Mutations at the interface between a nanobody and a kinase

This site on a kinase posed a problem of mixed chemistry. A binder had to cover aliphatic and aromatic side chains while accommodating nearby charges and the polar backbone of exposed loops.

Target sequence: MIHLVSGPIGAGKTTYAKDLSIKESSILFSEDDWLSKLFVPDAPEGLLNQPMQIVGEWATEKYQRCRGQIWLVCQQLLDNGISIVLDGAAANETQRDAIRKKASDNNVNFQLHYITAPEDIRRKRVFDRNIVQGETYSLEVTLAMYEHTESYYEPPVGKELSEAIVIET

Starting nanobody (VHH) sequence: QVQLVESGGGLVQPGGSLRLSCAASGFTIEDHTMTWVRQAPGKGPEWIAVIWGDISKPRTDSTKGRFTISRDNAKNTLYLQMTSLKPEDTALYYCAKLDSFLIFLFYRGPGTQVTVSS

This is the structural model for those sequences.
Amino acid sequence: MIHLVSGPIGAGKTTYAKDLSIKESSILFSEDDWLSKLFVPDAPEGLLNQPMQIVGEWATEKYQRCRGQIWLVCQQLLDNGISIVLDGAAANETQRDAIRKKASDNNVNFQLHYITAPEDIRRKRVFDRNIVQGETYSLEVTLAMYEHTESYYEPPVGKELSEAIVIET
Amino acid sequence: QVQLVESGGGLVQPGGSLRLSCAASGFTIEDHTMTWVRQAPGKGPEWIAVIWGDISKPRTDSTKGRFTISRDNAKNTLYLQMTSLKPEDTALYYCAKLDSFLIFLFYRGPGTQVTVSS
Repeated sequence: MIHLVSGPIGAGKTTYAKDLSIKESSILFSEDDWLSKLFVPDAPEGLLNQPMQIVGEWATEKYQRCRGQIWLVCQQLLDNGISIVLDGAAANETQRDAIRKKASDNNVNFQLHYITAPEDIRRKRVFDRNIVQGETYSLEVTLAMYEHTESYYEPPVGKELSEAIVIET
Repeated sequence: QVQLVESGGGLVQPGGSLRLSCAASGFTIEDHTMTWVRQAPGKGPEWIAVIWGDISKPRTDSTKGRFTISRDNAKNTLYLQMTSLKPEDTALYYCAKLDSFLIFLFYRGPGTQVTVSS
């Protein structure tokens, strides 16, 4: 079975995905975790000081490499009858449909888990994670990144939403 | 709740040493990529060192060989051992837990000030 975890920034996807993998005896793959361990330690010097577009281009390439390798491992797990939990590559319907296709191609069940919370609550969670709330420079950068990430997320609607397990945190 | 609290900063003379600590709660530091970052007045943030799994790496040449990142998993605490301190090391020093690359450094503490002056 393929479990796909999706949700906007600050919704609690990571905690939910971890708990789900234990509950369902499934193997968890987190794109953020793979990126943070495989690529972020070697990120170019000064990347943090670049415009957000430059940072995003670097990250997109590295996420795509993580995603490709994660899937090669997932294919072997599915071939051996092992269920997986995917945390990543689920921000829009096109990405979620690609995983639905992989489930269909492997003759395994697919379940979308949509993790959400009201935007004002999610905003507070993100900014409470950054203890230096009064640092004007850090707060402005964090706000821009939050708004960019929030605008990029396309929640499930219609039939996709009706078929999802919805978790409000 | 994830918390990071830095300590061990202060005023030190050139050539001196300091050990910065970062006490973590709400998560297990051994399971995550952890880093030290500094920000000097009028400059952008600068990665100093990163640790993940059994691997650590210095990030900037100016501190290589002088600063060492480590952690104590039993105490859930991250360290930065600083030696041969120079005036250009004067900065606010943060530890950080990487959670998402697109929201870089989102779990960090308030920082600890290091001032290197005669």

All structures and binding effects were computed predictions, not measurements. Numbering was sequential along each chain, not by an antibody scheme, and residues belong to the binder unless assigned to the target. Each variant was made from and compared with the running best, initially the starting nanobody.

1. The binder bearing L98V+L102I+F104W was predicted to bind about as well as the running best. In CDR3, W104 reached beyond target L48 to target L47, V55 and M145, and I102 added target A59. The shorter V98, however, lost target V40 and only grazed target S36. Nonpolar gains and losses may have cancelled, and the mutations were not kept.

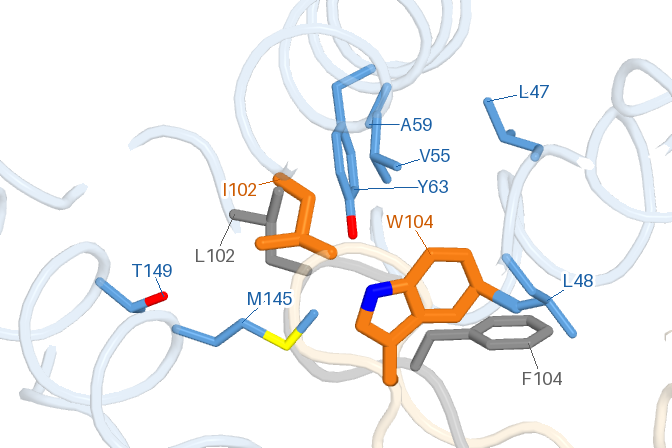
F104W and L102I are shown with old side chains in gray, new ones in orange and target residues, including L48, Y63 and M145, in blue. Here and below, any dashes link polar atoms that lie close in one sampled model; the text counts only contacts that most of the models share.

2. Per the model, binding after K57R+F106Y+Y107T moved upward. The pose shifted, and Y106 lay against target L139, forming a hydrogen bond between their backbones. Position 107 exchanged target R129 for target T136, while position 57 in CDR2 lost its salt bridge to target D42. The new backbone pairing may have outweighed that loss. This variant became the running best.

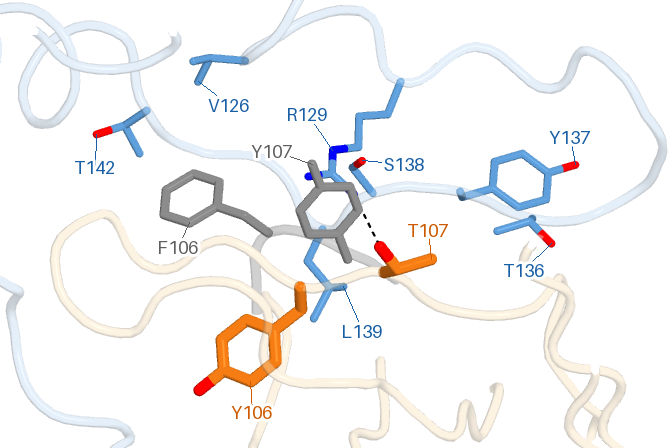
F106Y and Y107T are shown with target R129, T136 and L139.

3. Engineering in T33V+L98F+T107Y gave the target a looser predicted partner. In CDR1, V33 touched target S36 and K37 but lacked the hydroxyl that had bonded to the target S36 backbone. F98 kept target V40 but lost target S36, and Y107 left target T136 to hydrogen-bond with target R129. The pose also shifted, obscuring the cause, and the variant was dropped.

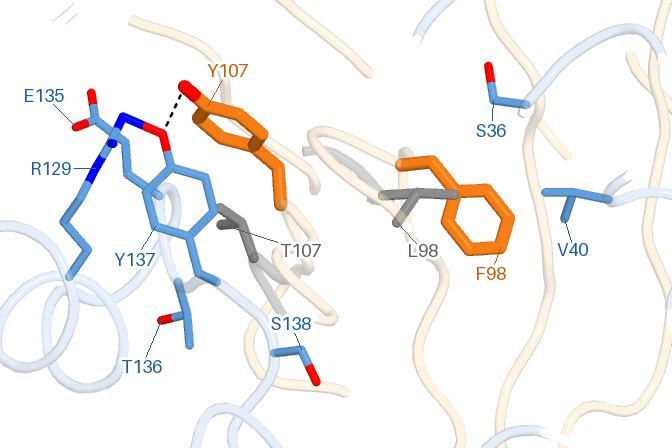
T107Y and L98F are shown with target S36, V40, R129 and T136.

4. The W52Y+I103T+L105R mutant looked essentially unchanged in predicted binding. Y52 added target P41 to its contact with target K37, whereas T103 kept target I9 but lost target T149. R105 placed a positive charge beside target R129, where leucine had been neutral. Repulsion may have offset any gain, and the running best stood.

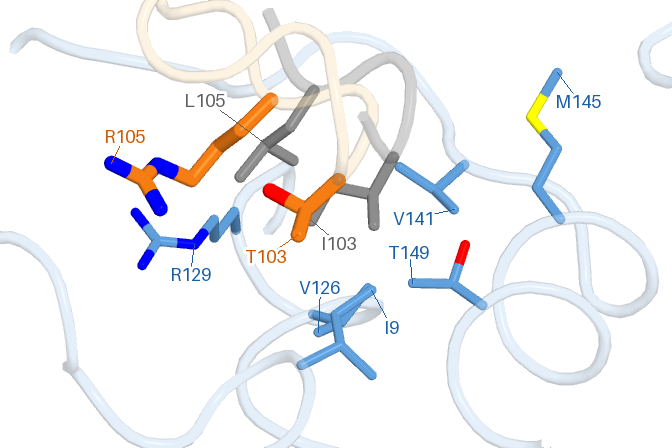
I103T and L105R are shown with target I9, R129 and T149.

5. The V50W+W52D+Y106T form gripped the target less tightly in the model. W50 met the same target residues as valine, V40 and P41, and D52 formed a salt bridge with target K37. T106 traded the pairing with target L139 for a hydrogen bond to target Q133. In the shifted pose, D31 and T33 also lost their hydrogen bonds, which the new ion pair apparently could not repay. The variant was discarded.

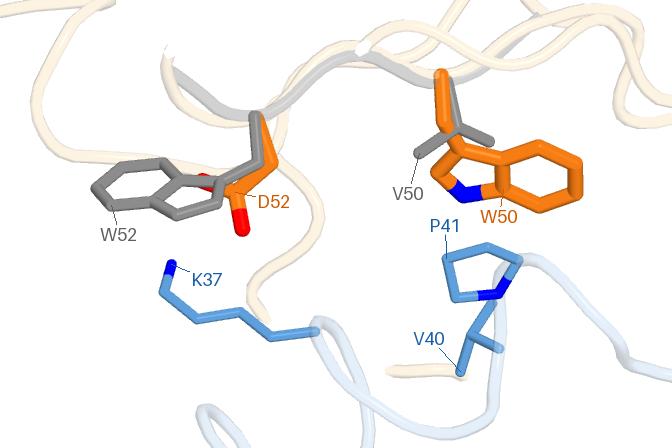
V50W and W52D are shown with target K37, V40 and P41, with the old binder laid onto the new pose.

6. The binder bearing T33V+W52Y was predicted to bind better than the running best, and replaced it. V33 exchanged a hydrogen bond for close contact with target S36 and K37, and Y52 spanned target K37 and P41. As the pose shifted, I55 also reached target P41 and F104 reached target V141. Better coverage of the nonpolar proline ring plausibly helped, although neither mutation was tested alone.

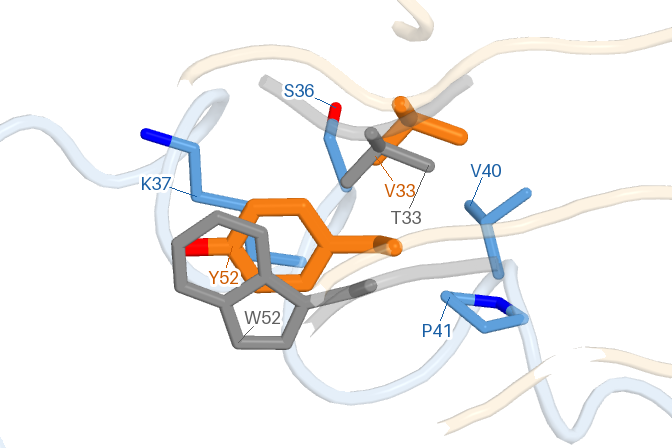
T33V and W52Y are shown with target S36, K37 and P41.

7. Modelled binding after H32Y+Y52W+L98F moved sharply downward. Y32 merely brushed target K18, W52 lost target P41, and F98 again lost target S36. The pose changed, separating I55 from target P41 and breaking the backbone hydrogen bond between W47 and target N49. The larger rings may have fitted poorly, and none was kept.

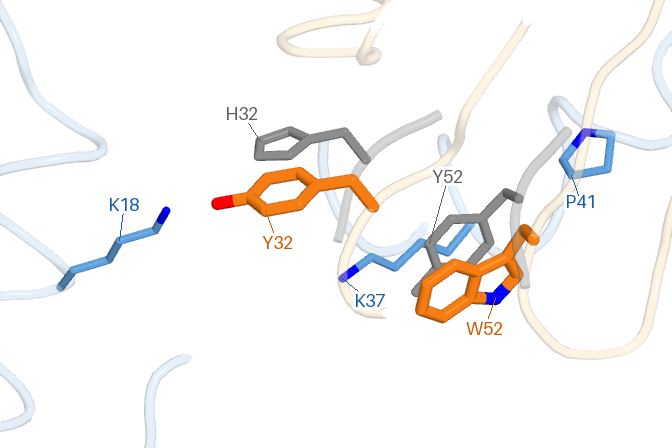
Y52W and H32Y are shown with target K18, K37 and P41.

8. Introducing I29L+S56A+R59V gave the target a tighter predicted partner. Positions 29 and 56 had no stable contact before or after. V59 kept the backbone pairing with target G46 but released target A43 and L48. R57, which had by then formed a salt bridge to target D42, exchanged it for hydrogen bonds to the backbone of target P41 and A43. Shortening residue 59 may have opened this loop to R57. All three mutations were carried forward.

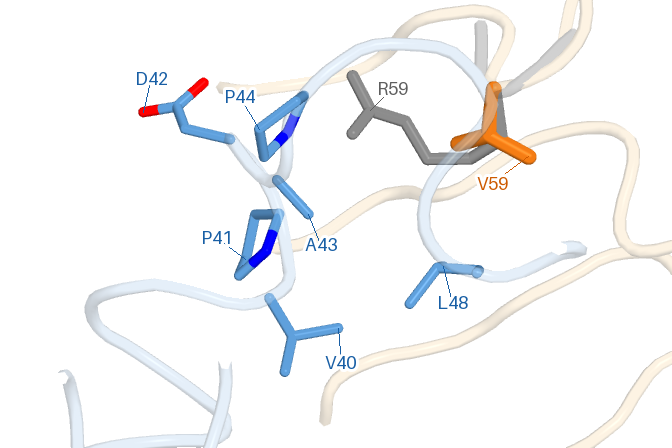
R59V is shown with target P41, D42, A43 and L48.

9. The R57Y+V59N+L102K mutant looked like a step backward in predicted binding. Y57 rested against target P41 and D42 without arginine's hydrogen bonds, while N59 added target L48. K102 preserved the backbone hydrogen bonds to target D32 and Y63 but gained no salt bridge. The lost bonds or the unpaired charge could have been responsible, and the variant was dropped.

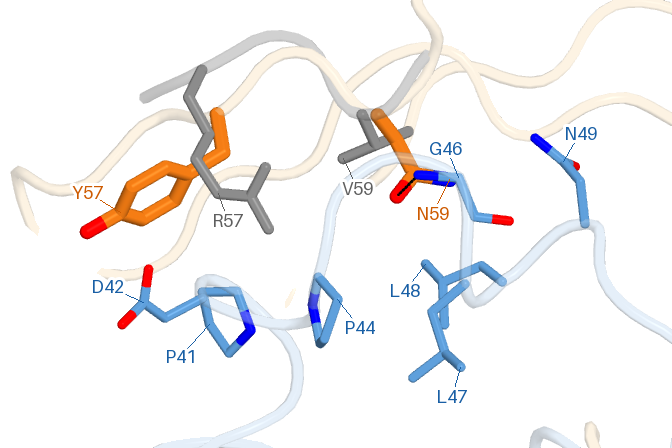
V59N and R57Y are shown with target P41, D42, G46 and L48.

10. The L98Y+S100D+F101Y form was computed to grip the target far less tightly. F101 had occupied a hydrophobic pocket lined by target L35, V40, L48, V55, W58 and A59, but Y101 lay instead against target I9 and T149. D100 bonded to target T14 yet placed a like charge beside target D32, serine's former hydrogen-bond partner. Y98 lost target S36. Leaving the pocket and pairing two acids were both plausible penalties, and the running best stood.

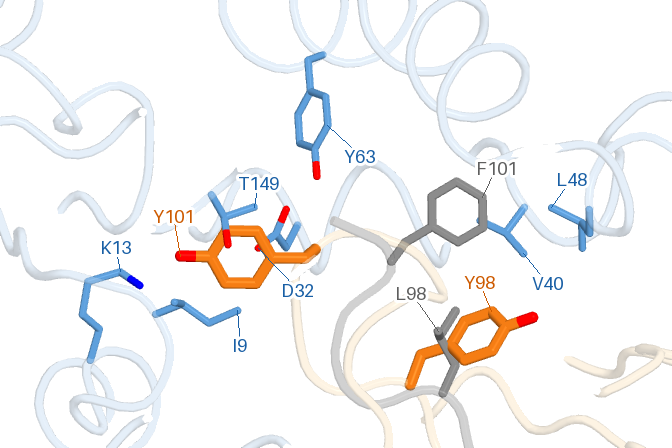
F101Y and L98Y are shown with target I9, D32, V40 and T149.

11. The binder bearing S100I+F101Y+F104H was predicted to bind far worse than the running best. Positions 100 and 101 both lost hydrogen bonds to target D32, and Y101 stayed in the pocket but lost target L48 and A59. F104 had covered target M52, V55, V141 and M145, whereas the more polar H104 only skimmed the last two. Polarity appeared mismatched at all three positions, and the variant was discarded.

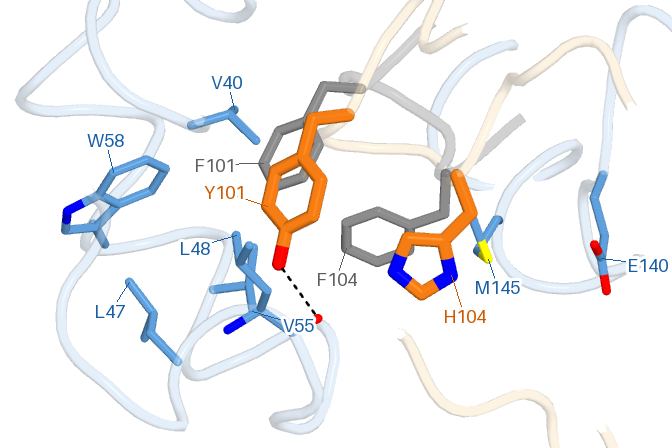
F101Y and F104H are shown with target V40, V55, W58 and M145.

12. Per the model, binding after Y52W+R57K+V59R moved steeply downward. These reversions to starting residues removed the contact of position 52 with target P41. K57 paired with target D42, and R59 took over the bonds to the backbone of target P41 and A43. Those bonds alone thus seemed insufficient, perhaps because I55 also left the proline. The reversions were not kept.

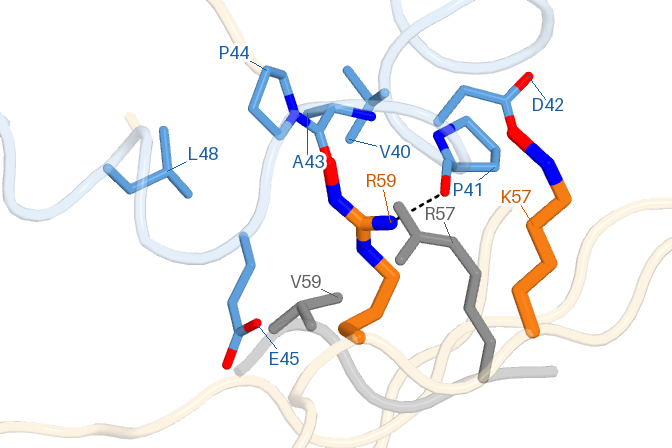
V59R and R57K are shown with target P41, D42 and A43.

13. Engineering in V33A+R57S gave the target a much looser predicted partner. A33 touched target S36 instead of target K37 and P41. S57 still bonded to the backbone of target P41 but lost target D42 and A43. The smaller side chains probably covered too little of this region, and the variant was dropped.

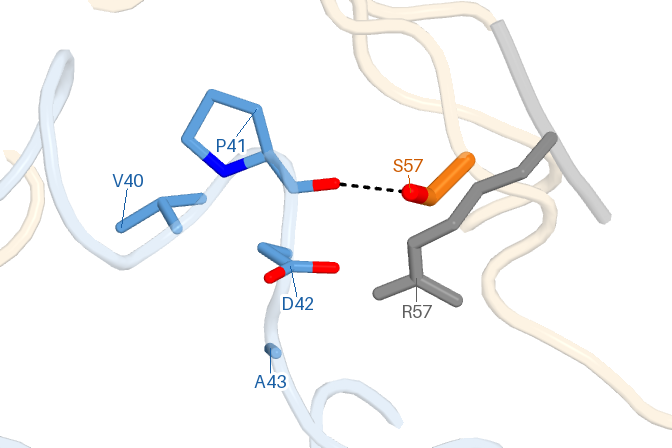
R57S is shown with target P41, D42 and A43.

14. The R57W+D99Y+L102Y mutant looked like a large step backward in predicted binding. Aromatic rings replaced the loop-binding R57, the D99 that had formed a salt bridge with target R129, and the L102 beside target D32 and Y63. The complex could not be modelled reliably, so no new contacts explained the result. The running best stood.

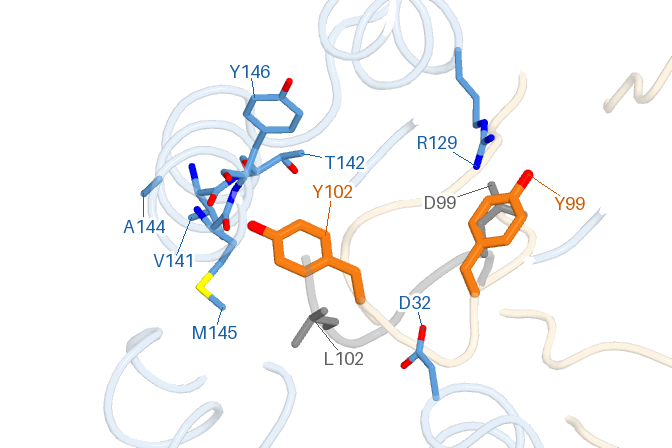
L102Y and D99Y are shown with target D32, R129 and M145, with the variant laid onto the earlier design's pose.

15. The Y52R+D99L+Y106W form was predicted to grip the target far less tightly. Position 106 had only grazed target N130, but L99 could not retain the salt bridge to target R129, and R52 might have repelled target K37. The binder's placement was too uncertain to support either explanation, and the variant was discarded.

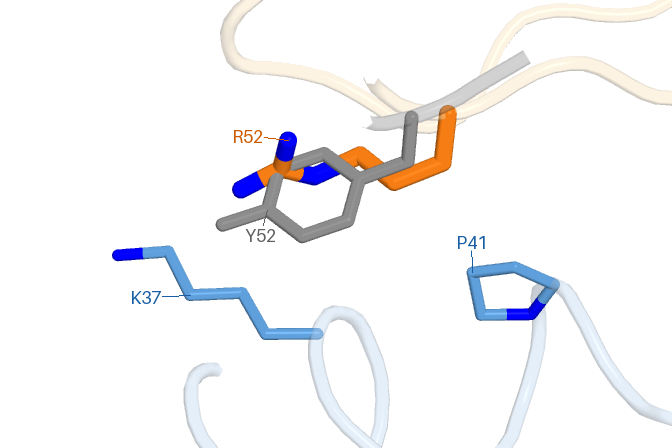
Y52R is shown with target K37 and P41.

The best design overall was variant 8, carrying I29L+T33V+W52Y+S56A+K57R+R59V+F106Y+Y107T. It was predicted to bind far better than the starting nanobody, with a confidently modelled interface.

Final sequence: QVQLVESGGGLVQPGGSLRLSCAASGFTLEDHVMTWVRQAPGKGPEWIAVIYGDIARPVTDSTKGRFTISRDNAKNTLYLQMTSLKPEDTALYYCAKLDSFLIFLYTRGPGTQVTVSS

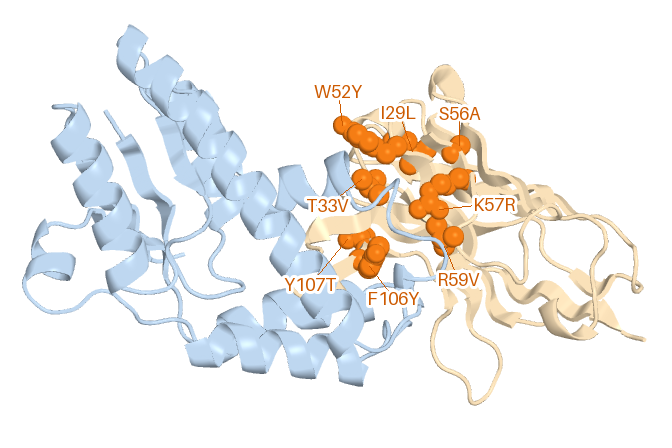
The final complex is shown with the target in pale blue, the binder in pale orange and side chains that differ from the start as orange spheres.

The predictions favored a largely hydrophobic CDR3, with F101 in the pocket around target W58, F104 against target M52 and M145, and L98 on target S36 and V40. Polar groups had specific partners: S100 bonded to target D32, and D99 paired with target R129. Around target K37 and P41, the preferred arrangement combined V33, Y52 and I55 with an arginine at 57 that reached the loop backbone and a small valine at 59. Because mutations came in groups, these individual preferences remained inferences. The predictions argued against aromatic rings at 98, added polarity at 101 or 104, an acid facing target D32, loss of the acid at 99, and replacement of Y52 or R57 once this arrangement had formed.